Designing a minibinder for a DUF4402 domain-containing protein from Alteromonas

Target sequence: MKKRLVSLALLSTLSASTIAANSTFQATVNAISDAAIAQTTALHFGAMQPTSGAVCTMDNTGAVTGSCDATNANIAIGLITVSGLTANVPLNVTVTGQAGTNVSFLSEFDINGAVGTHENNPDNTAIAVTTNGTGDNLTLDVYGQMTVTTALTPGDSYTANYIVDVSFQ

Starting binder: SMVFEVTVTLDGEPRRYRLRISAAGKELEADDDDPDAERAAARVREALARDPPTYRSEFSVSN

A model of the two together, with the target as the first chain:
């Protein structure tokens, strides 16, 4: 069976800018690609003060300040690998922190492996980058702030989540 | 290149295509004799303008 490739750029013949009066235009896109987003290092703020309103801030070296123990052995910057990419492809990266049980996370992130320098990117903000000429992977350093939203039980561990989005413009 | 499966409704019938993304851009893979391939590509272009292909994962952060 012979296949052909139809470019989405500069389509001049079959513009679908008008939708038929009685039908809904639909196209859905499902990933079947080899690209993957994987955690290499789990983001951990270490020990925090248990009081509601406590804030621990991590910088892009993984150092923490605020209502937390800067010497805690569990402290680790988050490390995410985005693999299976192609060189010289423009894409957007977004990292979004979430509220969890008793804690909330506000993300900040760096993007490595793209053209240029992309540090201290703010939460829930699409950052446009182009994969560099080696093109196989991006890595993200994920850090930011954890806030205690409801008092913690000392000795217990609490979690929030964050979402990594990679979109292809 | 990266590949995504796309379903496009043409004249009320769902049709499946593959979307390829590379340094050359975005291209729709279709059978060589598919008379609707250009129309399908136009529909996909319009859909992607609103909702680009996305990979998403969720991770834990703890204390």
């Amino acid at each position: 069976m012979k296949k052909r490739l139809v470019s989405l750029a500069l389509l001049s013949t079959l513009s679908a800018s008008t939708i038929a009066a009685n039908s809904t235009f639909q196209a859905t896109v499902n990933a079947i690609s080899d690209a993957a987003i994987a955690q290499t290092t789990a983001l951990h703020f270490g020990a925090m003060q248990p009081t509601s309103g406590a804030v621990c801030t991590m910088d892009n070296t993984g150092a923490v300040t605020g209502s937390c123990d800067a010497t805690n052995a569990n402290i680790a910057i988050g490390l995410i690998t985005v693999s299976g990419l192609t060189a010289n492809v423009p894409l957007n990266v977004t990292v979004t922190g979430q509220a969890g049980t008793n804690v909330s996370f506000l993300s900040e992130f760096d993007i490595n492996g793209a053209v240029g320098t992309h540090e201290n990117n703010p939460d829930n903000t699409a950052i446009a980058v182009t994969t560099n000429g080696t093109g196989d992977n991006l890595t993200l350093d994920v850090y930011g702030q954890m806030t205690v939203t409801t008092a913690l039980t000392p000795g217990d561990s609490y979690t929030a989540n964050y979402i990594v989005d990679v979109s292809f413009q | 290149s990266m590949v995504f499966e796309v379903t496009v409704t043409l004249d009320g019938e769902p049709r499946r295509y593959r979307l390829r993304i590379s340094a050359a851009g975005k291209e729709l893979e279709a059978d060589d004799d598919d008379p609707d391939a250009e129309r399908a590509a136009a529909r996909v272009r319009e859909a992607l303008a609103r909702d680009p292909p996305t990979y998403r994962s969720e991770f834990s952060v703890s204390n």

All structures and outcomes here are computed predictions, not measurements.

1. What does P52N do to the starting design, whose loop residue Pro52 rests against target Gln169? Result: The calculation disfavors it, and the start remains the running best. Asn52 hydrogen-bonds to the backbone of target Phe168, but binder Val3 loses its backbone bond to target Ser33. Proline's rigidity may matter more than the added bond.

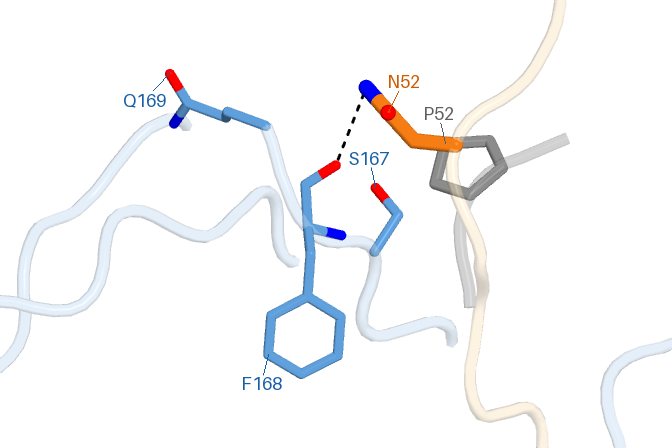
P52N near target Ser167, Phe168 and Gln169, with the old side chain gray, the new one orange and target residues blue. Each close-up shows one of several predicted models, with close polar atoms joined by dashes; the text counts only contacts that most of the models share.

2. Binder Thr9 makes a backbone bond to target Gln26, while Arg56 lies against target Ile163 and forms a salt bridge with Asp165. How does T9L+R56K fare? Result: The pair is predicted to be harmless but no help, and is dropped. Leu9 loses the backbone bond, and Lys56 leaves Ile163 but keeps the salt bridge, suggesting that either positive residue can serve.

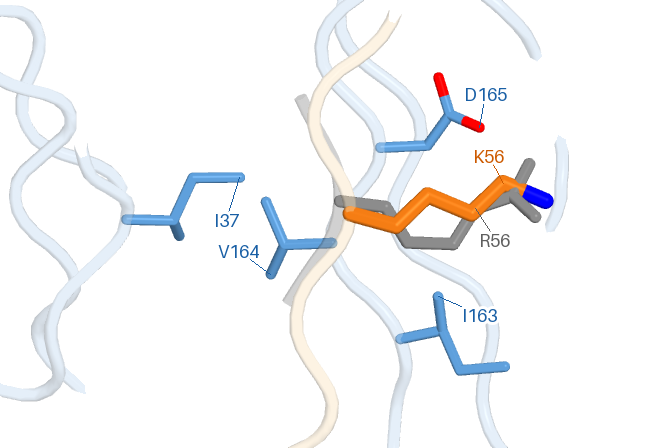
R56K beside target Ile163, Val164 and Asp165.

3. What about V3H+E38D? In the binder's first strand, Val3 touches target Ile32 and bonds to the Ser33 backbone; in its helix, Glu38 pairs with target Arg4. Result: This mutant is expected to enhance affinity and becomes the running best. His3 only grazes Ile32, and Asp38 keeps the salt bridge. Elsewhere, binder Arg20 and Leu48 reach target Leu5 and Val29, respectively. Neither swap can be credited alone.

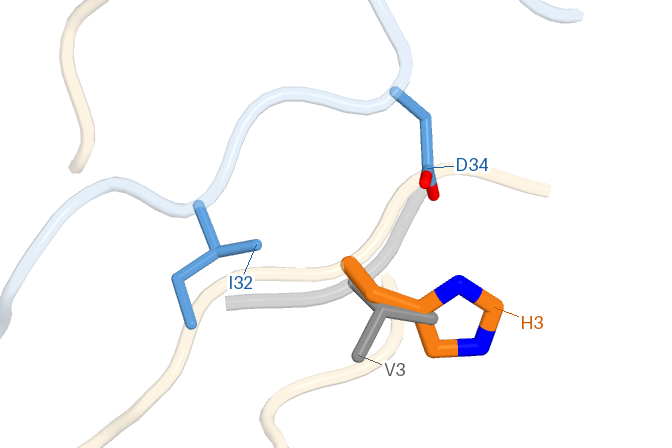
V3H near target Ile32 and Asp34.

4. Binder Phe4 sits against target Val29, Ala31 and Phe168, while Thr54 skims target residues 165 to 167. What follows from F4Y+T54S? Result: The calculation strongly disfavors the pair. Tyr4 keeps those neighbors and adds target Asn30, and Ser54 touches Ser167. A hydroxyl may suit the greasy patch poorly, or serine may weaken the strand; this mutant cannot separate the two.

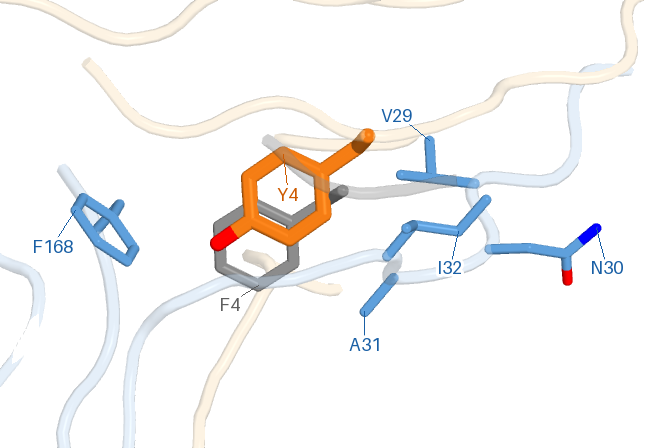
F4Y among target Val29, Asn30, Ala31, Ile32 and Phe168.

5. The binder's last residue, Asn63, touches target Met48 and Met146 and hydrogen-bonds to Ser157 and Tyr158. What does N63Q change? Result: Predicted affinity holds steady, so Asn63 stays. The longer glutamine reaches target Leu152 and trades a side-chain bond to the Tyr158 backbone for one to the Met48 backbone, apparently an even exchange.

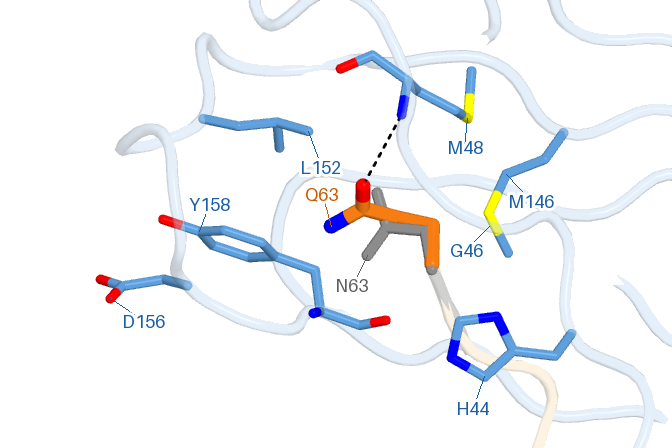
N63Q among target Met48, Met146, Leu152 and Tyr158.

6. In the binder's third strand, Lys26 lies against target Leu8 and Phe168 and hydrogen-bonds to the backbone of Phe168 and Gln169. What happens with K26A? Result: A large reduction in affinity is expected. Ala26 keeps its backbone pairing and contact with Leu8 but cannot reach the target's C-terminus. Lysine's length and charge probably help secure that chain end.

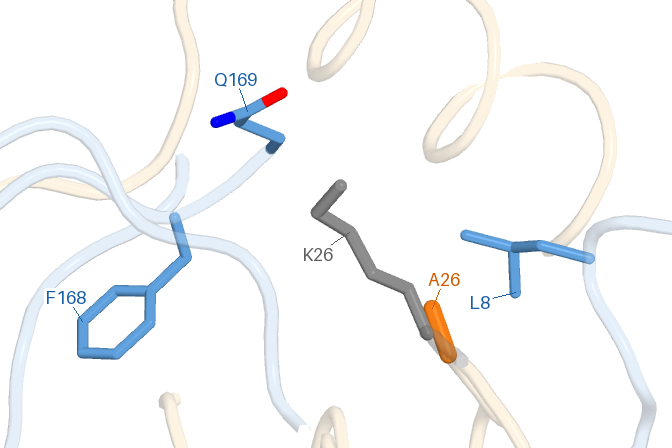
K26A beside target Leu8, Phe168 and Gln169.

7. Binder Pro53, just before the last strand, makes a backbone bond to target Phe168. How does P53I compare? Result: The calculation favors it, and Ile53 joins the running best. The bond survives, and the side chain now presses against Phe168. Added hydrophobic contact with that ring is the likely benefit.

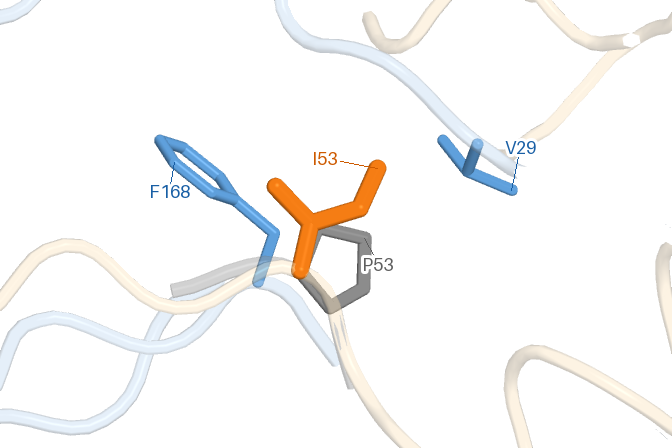
P53I beside target Val29 and Phe168.

8. Binder His3 brushes target Ile32, and Pro52 lightly meets target Ser167, Phe168 and Gln169. What comes of H3M+P52V? Result: Together they are predicted to be very harmful. Met3 gains contact with Ile32 and a backbone bond to Ser33, Val52 stays peripheral, and binder Thr54 loses its bond to Ser167. Both mutants lacking Pro52 do worse, hinting that it shapes the loop, though Met3 may share the blame.

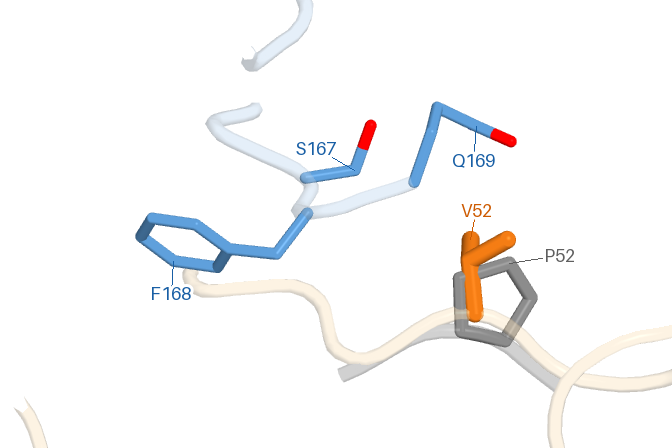
P52V near target Ser167, Phe168 and Gln169.

9. Ser22, in a binder loop, sits at the fringe of target Asn88, Val89 and Pro90. What is the effect of S22Y? Result: It is strongly disfavored by the calculation. No reliable bound arrangement emerges, so its contacts are unknown. The ring may be too bulky here, but that is a guess.

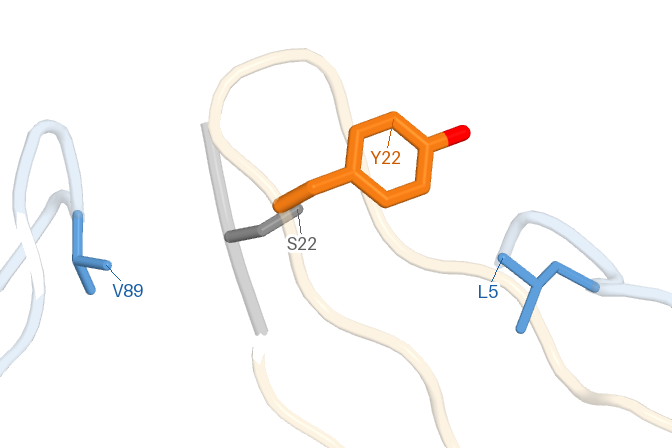
S22Y overlaid on the earlier design's pose, near target Leu5 and Val89.

10. Binder Asp33 grazes target Met1 from a loop, and Ala37 grazes target Arg4 and Val6 from the helix. What does D33E+A37V bring? Result: Expected affinity is about the same, and neither swap is kept. Glu33 finds no lasting partner. Val37 meets Val6 as binder Ala41 leaves it, so the contact seems merely to move.

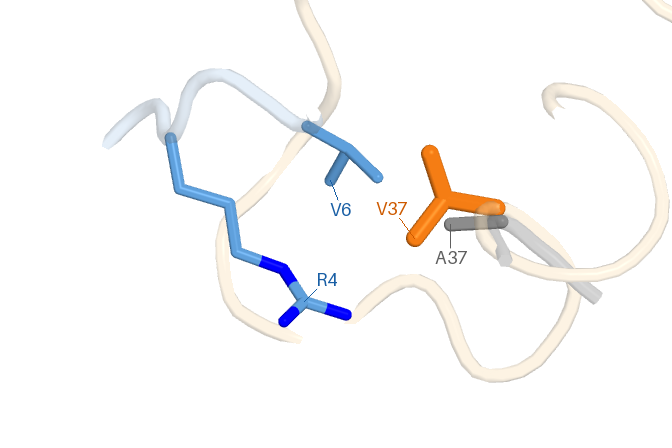
A37V beside target Arg4 and Val6.

11. What about R18K+E27L, in neighboring binder strands? Arg18 has no consistent target contact, and Glu27 rests on target Leu5. Result: The calculation is indifferent, and the running best stands. Lys18 also lacks a partner, while Leu27 touches Leu5 and Ser7. Binder Ile21 meanwhile loses target Phe168, perhaps offsetting any gain.

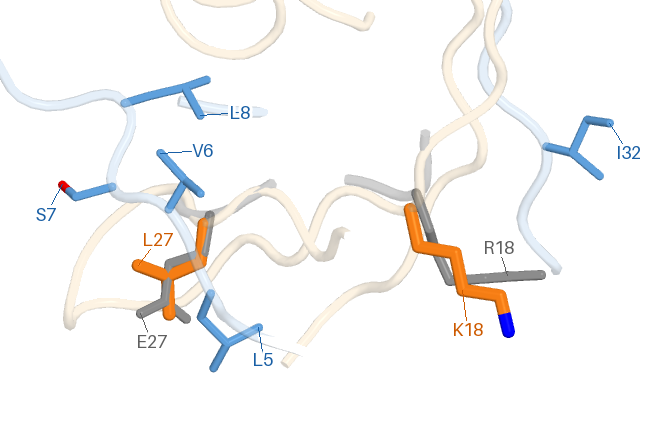
E27L and R18K, with target Leu5, Val6, Ser7, Leu8 and Ile32.

12. Binder Leu28, in the third strand, pairs its backbone with target Val6. How does L28P fare? Result: This swap is predicted to be severely harmful. Pro28 makes no stable contact, binder Lys26 loses its backbone bond to target Leu8, and binder Glu27 and Glu29 leave target Leu5. Proline has no backbone NH and fits strands poorly, which probably unzips the pairing.

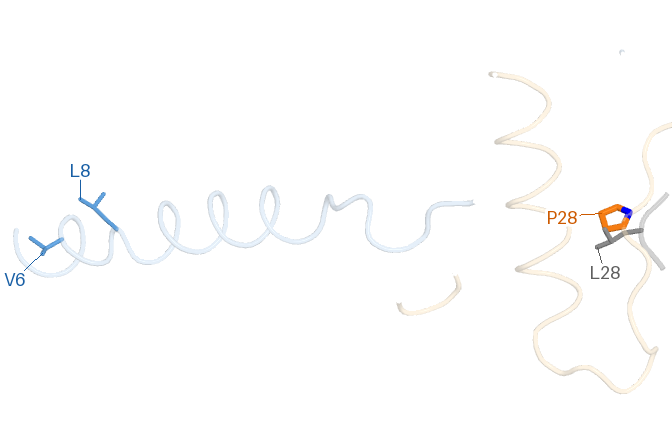
L28P near target Val6 and Leu8.

13. Binder Ala37 only lightly touches target Arg4 and Val6. What does A37I do? Result: It is predicted to be neutral and is set aside. Like valine, isoleucine takes over the Val6 contact from binder Ala41, and binder Leu19 also loses target Leu8. Extra bulk here seems to redistribute the packing without improving it.

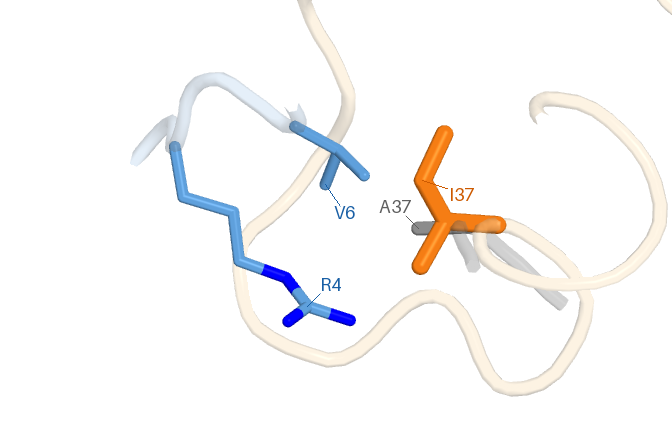
A37I beside target Arg4 and Val6.

14. In the binder's last strand, Val61 nestles among target Leu43, Phe45, Phe105, Met146 and Tyr162 and bonds to the Ala160 backbone. What follows from V61I? Result: The calculation has no preference, so valine stays. Ile61 fills the same pocket and adds a bond to target Thr159, while binder Asn63 loses a backbone bond to target Tyr158. Either branched hydrophobe appears to fit.

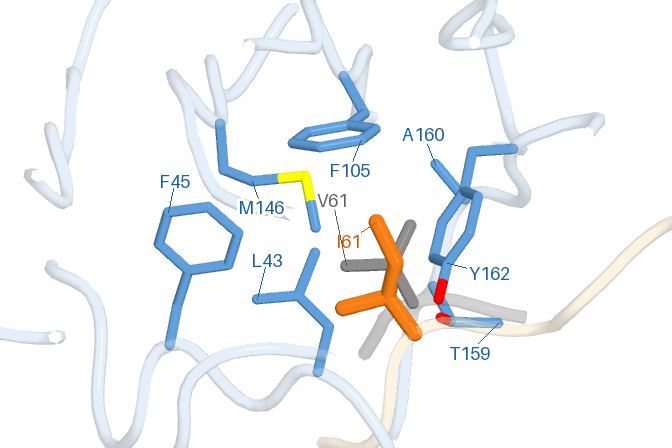
V61I among target Leu43, Phe45, Phe105, Met146 and Tyr162.

15. Binder Ile21, in the second strand, leans on target Phe168. How does I21F compare? Result: Little change in affinity is expected, and isoleucine is retained. The ring also reaches target Val89, Pro90 and Gln169, while binder Ala23 loses target Asn88. The contacts do not explain why the wider reach earns nothing.

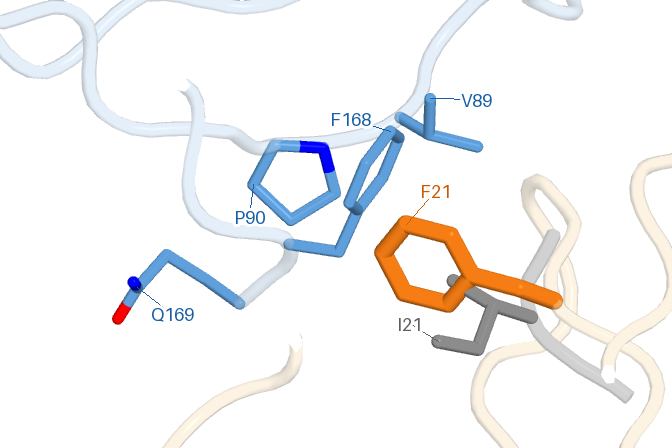
I21F among target Val89, Pro90, Phe168 and Gln169.

16. In the running best, the binder's helical Asp38 now only skirts target Arg4, Val6 and Leu11. What happens with D38E, a return to the starting residue? Result: The swap is predicted to be helpful and is carried forward. Glu38 forms the salt bridge to Arg4, and binder Asp34 regains its backbone bond to that arginine. The longer acid probably reaches more reliably, which suggests that His3 drove the gain in mutant 3.

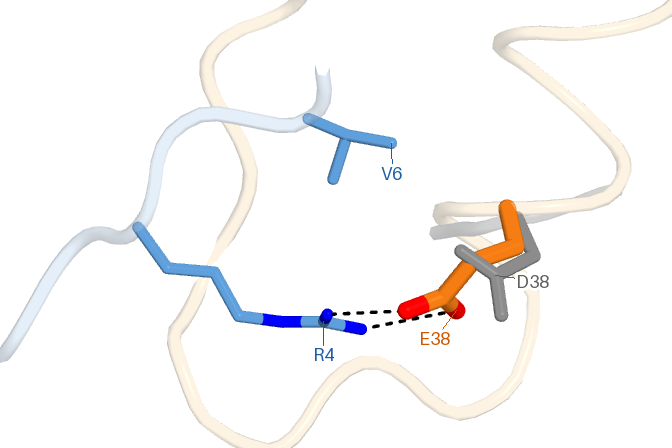
D38E beside target Arg4 and Val6.

17. At the end of the binder's third strand, Asp31 touches target Met1 and forms a salt bridge with Lys3. What does D31E do? Result: It is expected to reduce affinity, so Asp31 stays. Glu31 keeps both interactions and also lies against Lys3, so the contacts offer no clear reason for the loss.

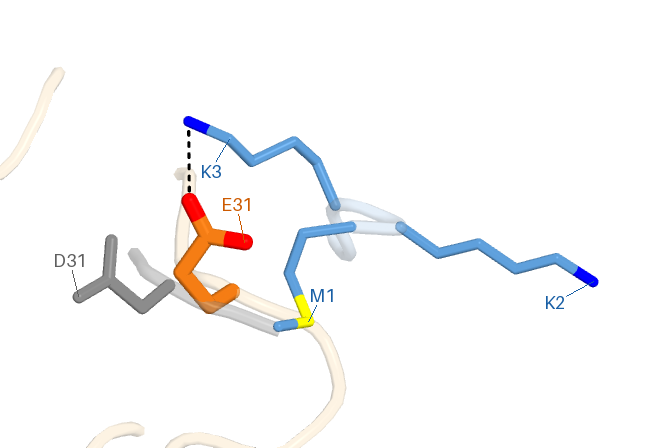
D31E beside target Met1, Lys2 and Lys3.

The best design overall is mutant 16, which differs from the start by V3H+P53I and is strongly favored over it, with a confidently predicted interface.

Final binder: SMHFEVTVTLDGEPRRYRLRISAAGKELEADDDDPDAERAAARVREALARDPITYRSEFSVSN

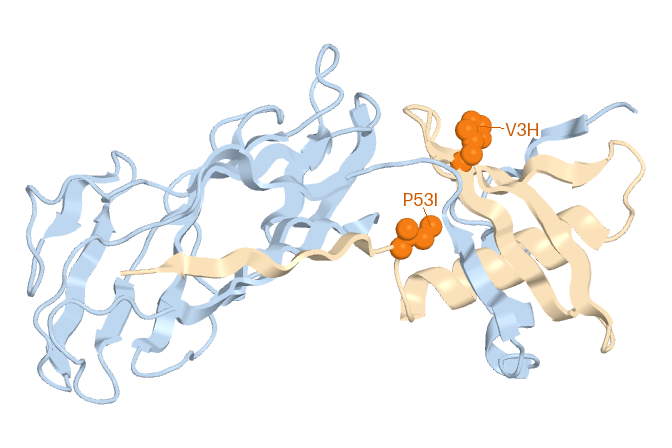
The final complex, with the target pale blue, the binder pale orange and side chains that differ from the start as orange spheres.

What does this target want? The predictions favor a binder that pairs backbones with it along three stretches: binder residues 3 to 7 with target 28 to 33, binder 26 to 32 with target 2 to 8, and binder 53 to 63 with target 158 to 168. Hydrophobic side chains fill in around these strands: Phe4 by target Val29, Ile21 and Ile53 on target Phe168, Tyr55 and Phe59 by target Ile37, and valine or isoleucine at 61 in the pocket by target Phe45.

Among polar binder residues, the predictions favor Lys26 for the target's C-terminus, Glu38 for its Arg4, Asp31 for its Lys3, a positive residue at 56 for its Asp165, and probably histidine at 3. They argue against proline at 28, alanine at 26, tyrosine at 22, replacing Pro52, and combining F4Y+T54S. Larger side chains at binder positions 21, 37, 61 and 63 bring no predicted gain.